# Designing a nanobody against a CinA family protein

The target is a CinA family protein from an unclassified Novosphingobium.

Target sequence: MLEVLAAVGAEAGALLKQRQETIAVVDGSTGGLISASLLAMPGASAFYLGGGVIYTLKGRRMVLGHAPGSLRGYTSAQEDYALAQARLMRERYGSDWAIAETGASGGSSHPLGVASGTSAIGVVGPDGIEASVRLTTESDDRLANMQAFTSAALILLRDTLAAHSGA

Starting nanobody, numbered sequentially along the chain: QVQLQESGGGLVQPGGSLRLSCAASGSTEPFDLMGWYRQDPGKGRELVALILSNGFPAYAGSVKGRFTISRDNAKNTVYLEMSSLKPEDTAVYYCNAFRLRLGEESKNFWGQGTQVTVSS

Co-folded model of the target and the binder:
Amino acid sequence: MLEVLAAVGAEAGALLKQRQETIAVVDGSTGGLISASLLAMPGASAFYLGGGVIYTLKGRRMVLGHAPGSLRGYTSAQEDYALAQARLMRERYGSDWAIAETGASGGSSHPLGVASGTSAIGVVGPDGIEASVRLTTESDDRLANMQAFTSAALILLRDTLAAHSGA
Amino acid sequence: QVQLQESGGGLVQPGGSLRLSCAASGSTEPFDLMGWYRQDPGKGRELVALILSNGFPAYAGSVKGRFTISRDNAKNTVYLEMSSLKPEDTAVYYCNAFRLRLGEESKNFWGQGTQVTVSS
């Protein structure tokens, strides 16, 4: 599994390395797979500044360093929440880019909460560049969802980098 | 709307070959990513191979050198050529496709699965 994700991550990593730009990462339901996929590329220290896995509200505060209450009203698996986290992470690390994922990878799919197989990803970069997506897998297979969310995150990052480069 | 239909599974002897196909209907645009997962009973689906719209492939270490993924964007179809098959390749194989949509909800689509059994 990681070899496949790392190969996709290497496409984004190569663009970052070519541009001599840095990134900070927030993994949510992806559990560290976005970071791992980027770090698996040899020479990743040239572009990867750091990241965190946010799974709890205390963890969120510790990783993002946000003011108490400043993220009130956001909902998991929402694009505006993913973007808010990416903006905070970019500021905290002083990176050129940041990416954040928030979603529900497995468990109960009851309609009273965030449905399993739902994720949102946000990418922020220089010059006010922002991109985001929300995706559904219509599955409660936790392991498969973590991989699918990571793949989508890496593709969004690569496409956002490619579009900004003017290449 | 979008539907994925797998074919090409079956029973094969160790060392044999199979070609899986997955055709997508209900869309005229290529997917950003197509791929194959496989699932043993009682376990989650595990990624086997992916292919991006530009033809870039990626493989799990356990299948690298034995499996080849390819796609035909005009037909919205992904293929998995499996060779040197081993008993541990026995699984249900699921096609997966993802299309990234800015301003709309992106979706990850699944096929119903096709059984591959490697046994003497």

All structures here, and the score behind each outcome, come from computer prediction rather than laboratory measurement.

## Design 1

Q: Binder D32, in CDR1, sits near the like-charged target D159. What does D32E do?

A: Predicted binding is much weaker, and the model cannot place the binder reliably. Glutamate keeps the negative charge and reaches farther, which may worsen the repulsion. The starting design remains the parent.

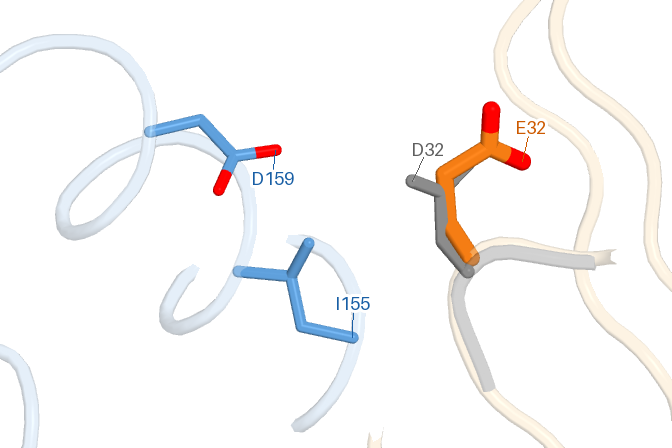
D32E is overlaid on the parent's pose near target I155 and D159, with the old side chain gray, the new one orange and target residues blue. Only one of the repeated predictions is pictured each time, with dashes for its possible hydrogen bonds; the description keeps to bonds found in a majority of the models.

## Design 2

Q: Binder L33, also in CDR1, rests against target I155. How does L33Q compare?

A: The substitution is predicted to stabilize the complex. Glutamine keeps the I155 contact and adds a hydrogen bond to target S151. Its methylenes probably supply the packing while its amide satisfies the serine hydroxyl. This design becomes the parent.

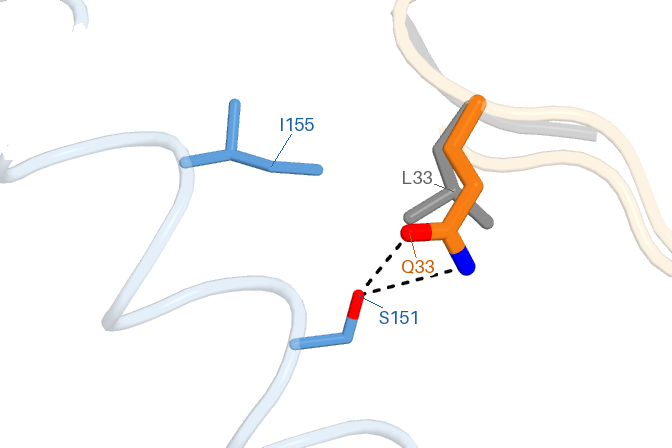
L33Q is shown with target S151 and I155.

## Design 3

Q: Binder A58 in CDR2 touches target V4, while binder L100 in CDR3 covers target V133, I155 and L156. What follows from A58D with L100V?

A: The pair is far inferior by the score. D58 still touches V4 and hydrogen-bonds to the backbone of target M1, but the shorter V100 loses V133.

The whole binder shifts. Its D32 gains contacts with target I155 and R158, and its R45 with target S139, while its Q33 leaves I155 and its Y37 leaves target A144 and Q147. The lost packing may outweigh the gains, though neither substitution can be blamed alone.

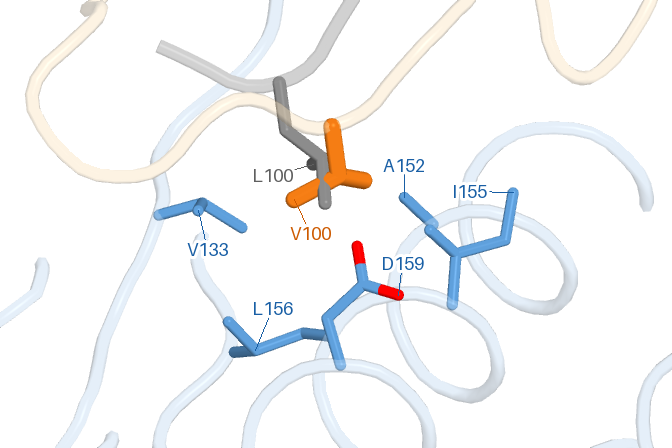
L100V is shown with target V133, A152, I155, L156 and D159.

## Design 4

Q: Binder P57, in CDR2, has no consistent contact with the target. Does P57A matter?

A: Predicted binding is essentially unchanged. Alanine makes no lasting contact either, and the loop seems not to need proline's rigidity. The parent keeps P57.

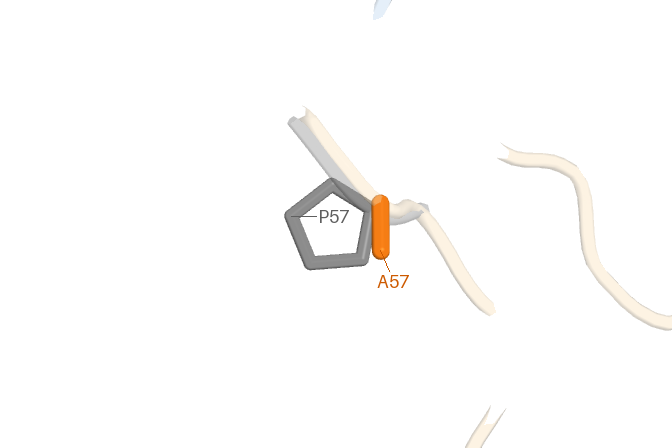
P57A is shown, with no target residue near enough to draw.

## Design 5

Q: Binder S106, in CDR3, forms backbone-to-backbone hydrogen bonds with target R134 and T136 and lies against target L135. What is the effect of S106W?

A: It is predicted to destabilize the complex severely, leaving no dependable binding geometry. Pairing with a target strand holds two backbones close together, and there is probably no room for an indole ring here.

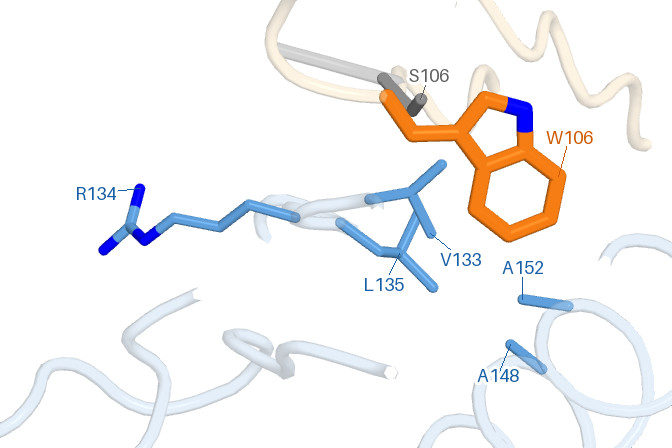
S106W is shown with target V133, R134, L135, A148 and A152.

## Design 6

Q: The methyl group of binder A58 meets target V4. How does A58S fare?

A: Predicted binding is far weaker. Serine keeps the contact and adds a hydrogen bond to the V4 backbone, so the contacts alone do not explain the loss. As with aspartate earlier, shielding a polar group from water beside valine may cost more than the bond returns.

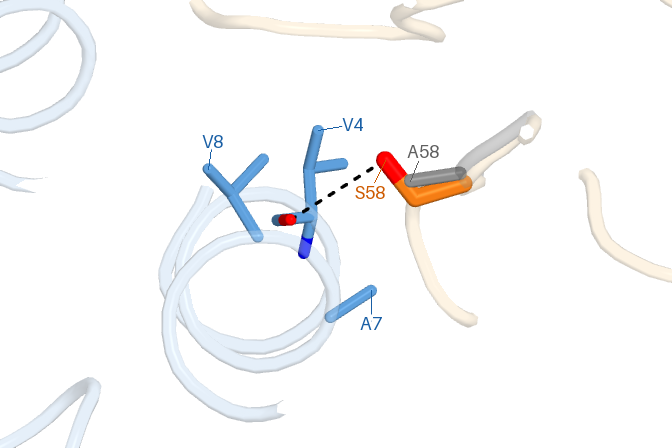
A58S is shown with target V4, A7 and V8.

## Design 7

Q: Binder Q33 hydrogen-bonds to target S151 and touches target I155. What happens with Q33V?

A: By the score, this design is greatly inferior. Valine still touches I155 but cannot bond to S151, and binder F98 loses its own I155 contact. Both leucine and valine trail glutamine, which suggests that the polar tip matters.

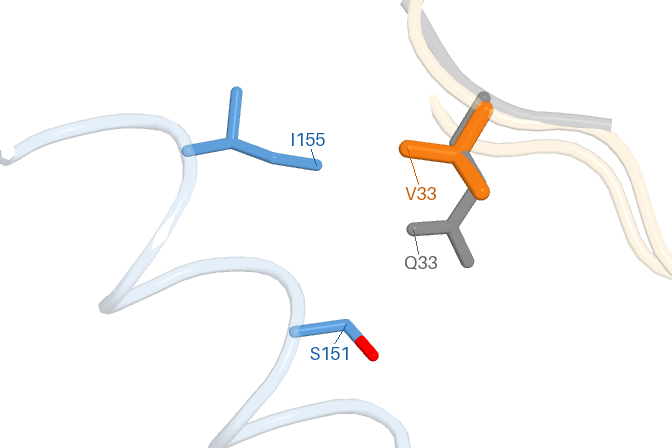
Q33V is shown with target S151 and I155.

## Design 8

Q: Binder K107, in CDR3, forms a salt bridge with target E138. What does K107H bring?

A: Predicted binding becomes much weaker, and the binder's placement is uncertain. Histidine is shorter and mostly uncharged at neutral pH, so it probably cannot maintain the salt bridge.

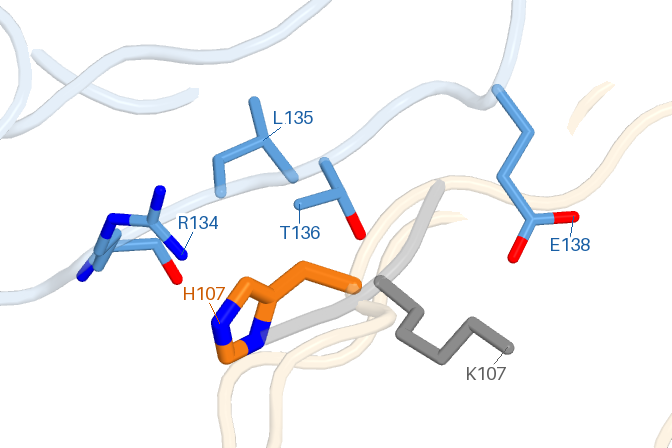
K107H is overlaid on the parent's pose near target R134, L135, T136 and E138.

## Design 9

Q: Binder L50, in CDR2, nestles against V4 and V8 on the target's N-terminal helix. How does L50F change things?

A: The substitution is predicted to destabilize the complex greatly, and no trustworthy arrangement emerges. Phenylalanine is also hydrophobic, so the likely problem is shape: a broad, rigid ring may not fit where leucine does.

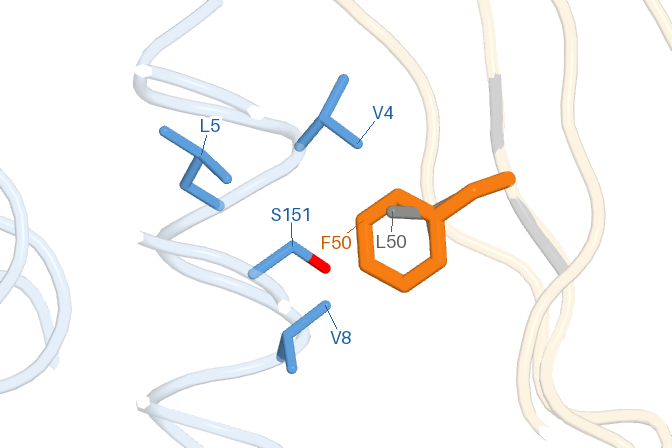
L50F is overlaid on the parent's pose near target V4, L5, V8 and S151.

## Design 10

Q: Binder L100 contacts target V133, I155 and L156, while binder S106 pairs with the backbone of target R134 and T136 and touches L135. What comes of L100F with S106A?

A: This design is far inferior by the score and cannot be positioned with confidence. The ring may crowd leucine's hydrophobic patch. Alanine could keep the backbone bonds but lacks serine's hydroxyl. Either substitution, or both, could be responsible.

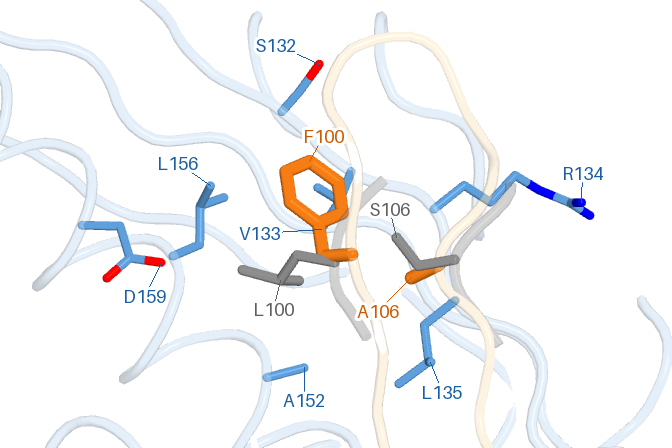
L100F and S106A are overlaid on the parent's pose near target S132, V133, R134, L135, A152, L156 and D159.

## Design 11

Q: Binder L52, in CDR2, leans on target I155. What is the result of L52A?

A: Much weaker binding is predicted, with no reliable model of the complex. A methyl group probably falls short of I155, leaving a gap in the hydrophobic packing.

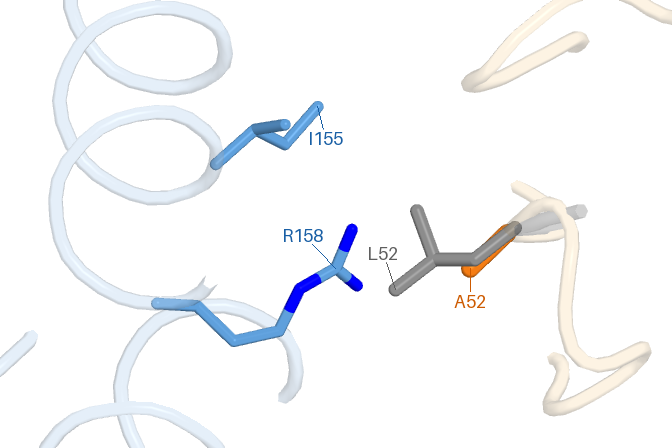
L52A is shown with target I155 and R158.

## Design 12

Q: Binder N108, in CDR3, bonds backbone to backbone with target T136 and touches target T137. How does N108D perform?

A: A large destabilization of the complex is predicted, and the binding mode becomes uncertain. Aspartate has almost the same shape as asparagine, which points to charge as the cause. A carboxylate may be costly to shelter against this strand.

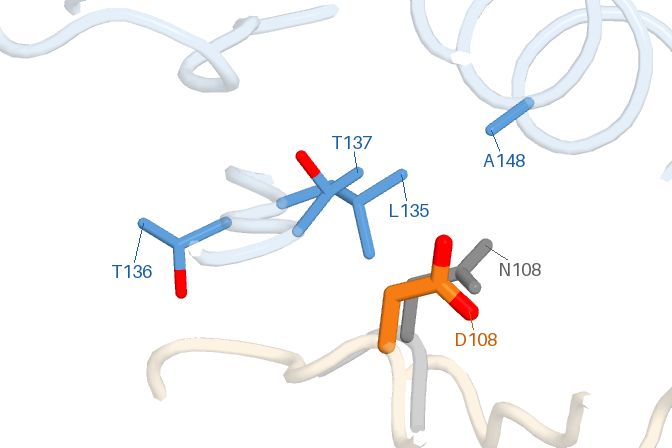
N108D is shown with target L135, T136, T137 and A148.

## Design 13

Q: Binder L50 touches target V4 and V8, and binder F98 in CDR3 touches target L135, A152 and I155. What do L50Y and F98Y do together?

A: Predicted binding is far weaker, and the model finds no convincing placement. Both substitutions bring hydroxyl groups to nonpolar surfaces. The earlier result with L50F suggests that a ring at position 50 could account for the loss, so the effect of F98Y remains unknown.

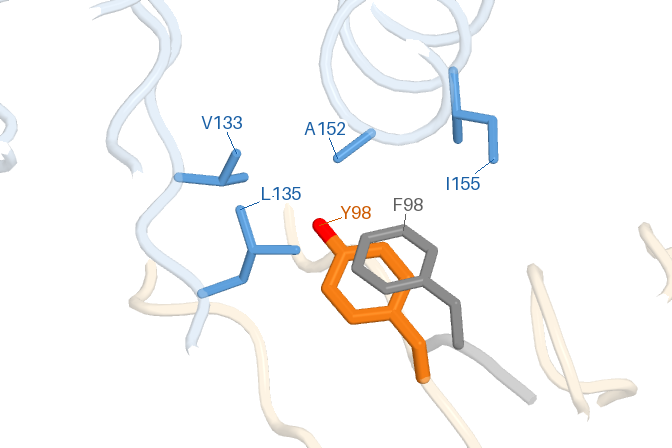
F98Y is shown with target V133, L135, A152 and I155.

## Design 14

Q: In CDR2, binder N54 only grazes target E11 and R158, and binder Y59 only grazes target E3 and V4. What is the outcome of N54D with Y59L?

A: The pair is superior by the score. D54 forms a salt bridge with R158, although it also lies near the like-charged E11. L59 stays as peripheral as the tyrosine was. Elsewhere, binder R45 loses its salt bridge to target D141, and binder L47 its contact with target L5.

The new salt bridge is a plausible source of the gain, but neither substitution is tested alone. Both pass into the new parent.

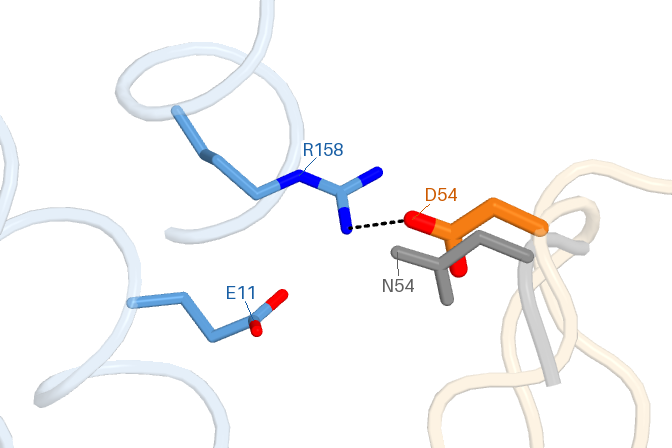
N54D is shown with target E11 and R158.

## Design 15

Q: Binder D32 lies near target D159, and binder F56 in CDR2 rests on target A7 and E11. How do D32W and F56L fare together?

A: They are predicted to destabilize the complex sharply, leaving the binder's position unresolved. Tryptophan removes a like-charge pairing but may be too bulky, while leucine may cover the helix less well than a flat ring. The two effects cannot be separated.

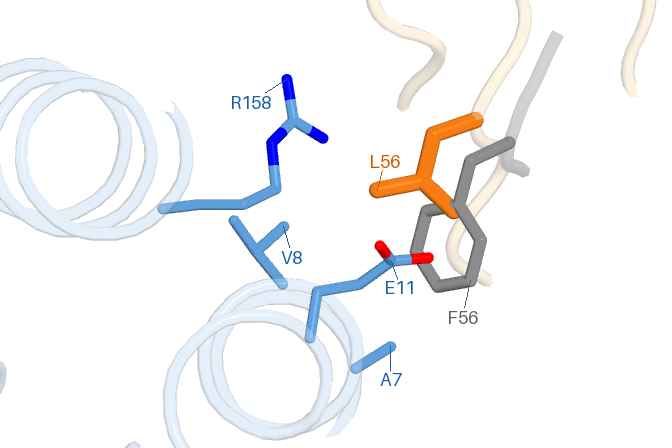
F56L is shown with target A7, V8, E11 and R158.

## Design 16

Q: Binder N108 pairs with the backbone of target T136 and touches target T137. What does N108V do?

A: Predicted binding is stronger. Valine preserves the backbone pairing and packs against target L135, T136 and T137. Binder Y37 gains a hydrogen bond to the backbone of target A148, and binder L47 regains target L5. Binder D54 is no longer close to target E11, and binder F98 loses a contact with target S151.

Valine favors strand conformations and offers a nonpolar surface, which probably suits this spot. The order of valine over asparagine over aspartate fits that reading. The substitution is kept.

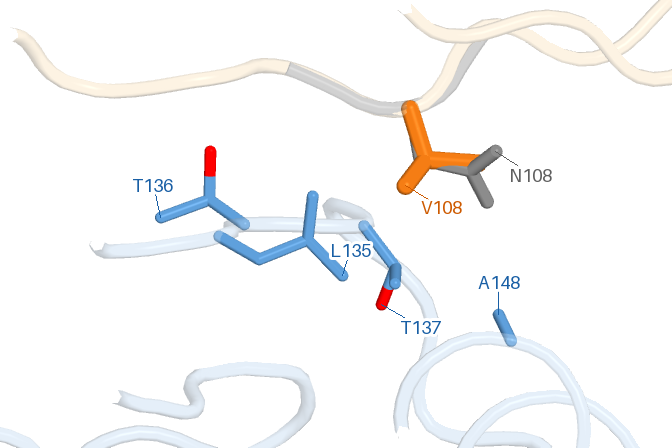
N108V is shown with target L135, T136, T137 and A148.

## The best design and what the target favors

Design 16 is the best overall, carrying L33Q, N54D, Y59L and N108V. Its predicted binding is much stronger than that of the starting nanobody, and its interface is modelled with confidence.

Final sequence: QVQLQESGGGLVQPGGSLRLSCAASGSTEPFDQMGWYRQDPGKGRELVALILSDGFPALAGSVKGRFTISRDNAKNTVYLEMSSLKPEDTAVYYCNAFRLRLGEESKVFWGQGTQVTVSS

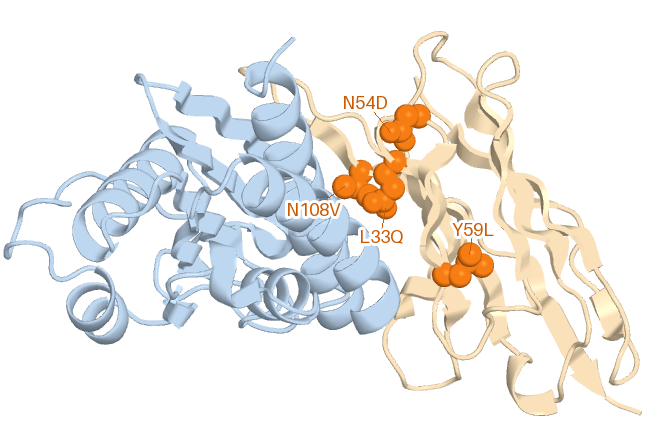
The final complex is shown with the target pale blue, the binder pale orange and the side chains that differ from the start as orange spheres.

The predictions favor closely fitted nonpolar side chains against the target's helices. Binder L50, F56 and A58 cover the N-terminal helix around target V4, A7 and V8, while binder L52, F98 and L100 gather around target I155. Framework residues Y37, R45, L47 and W110 of the binder extend the interface, though none is varied here.

Along the target strand, the predictions favor backbone pairing with R134 and T136, using a small serine at binder position 106 and a nonpolar valine at 108. Polar groups do best with a matching partner: binder Q33 with target S151, binder K107 with target E138, and probably binder D54 with target R158.

In the binder, the predictions argue against aromatic rings at 50, tryptophan at 106, a shortened side chain at 52, polar groups at 58, glutamate at 32, aspartate at 108, and giving up Q33 or K107. An extra hydrogen bond helps only sometimes, and seems most useful where the surrounding packing stays intact.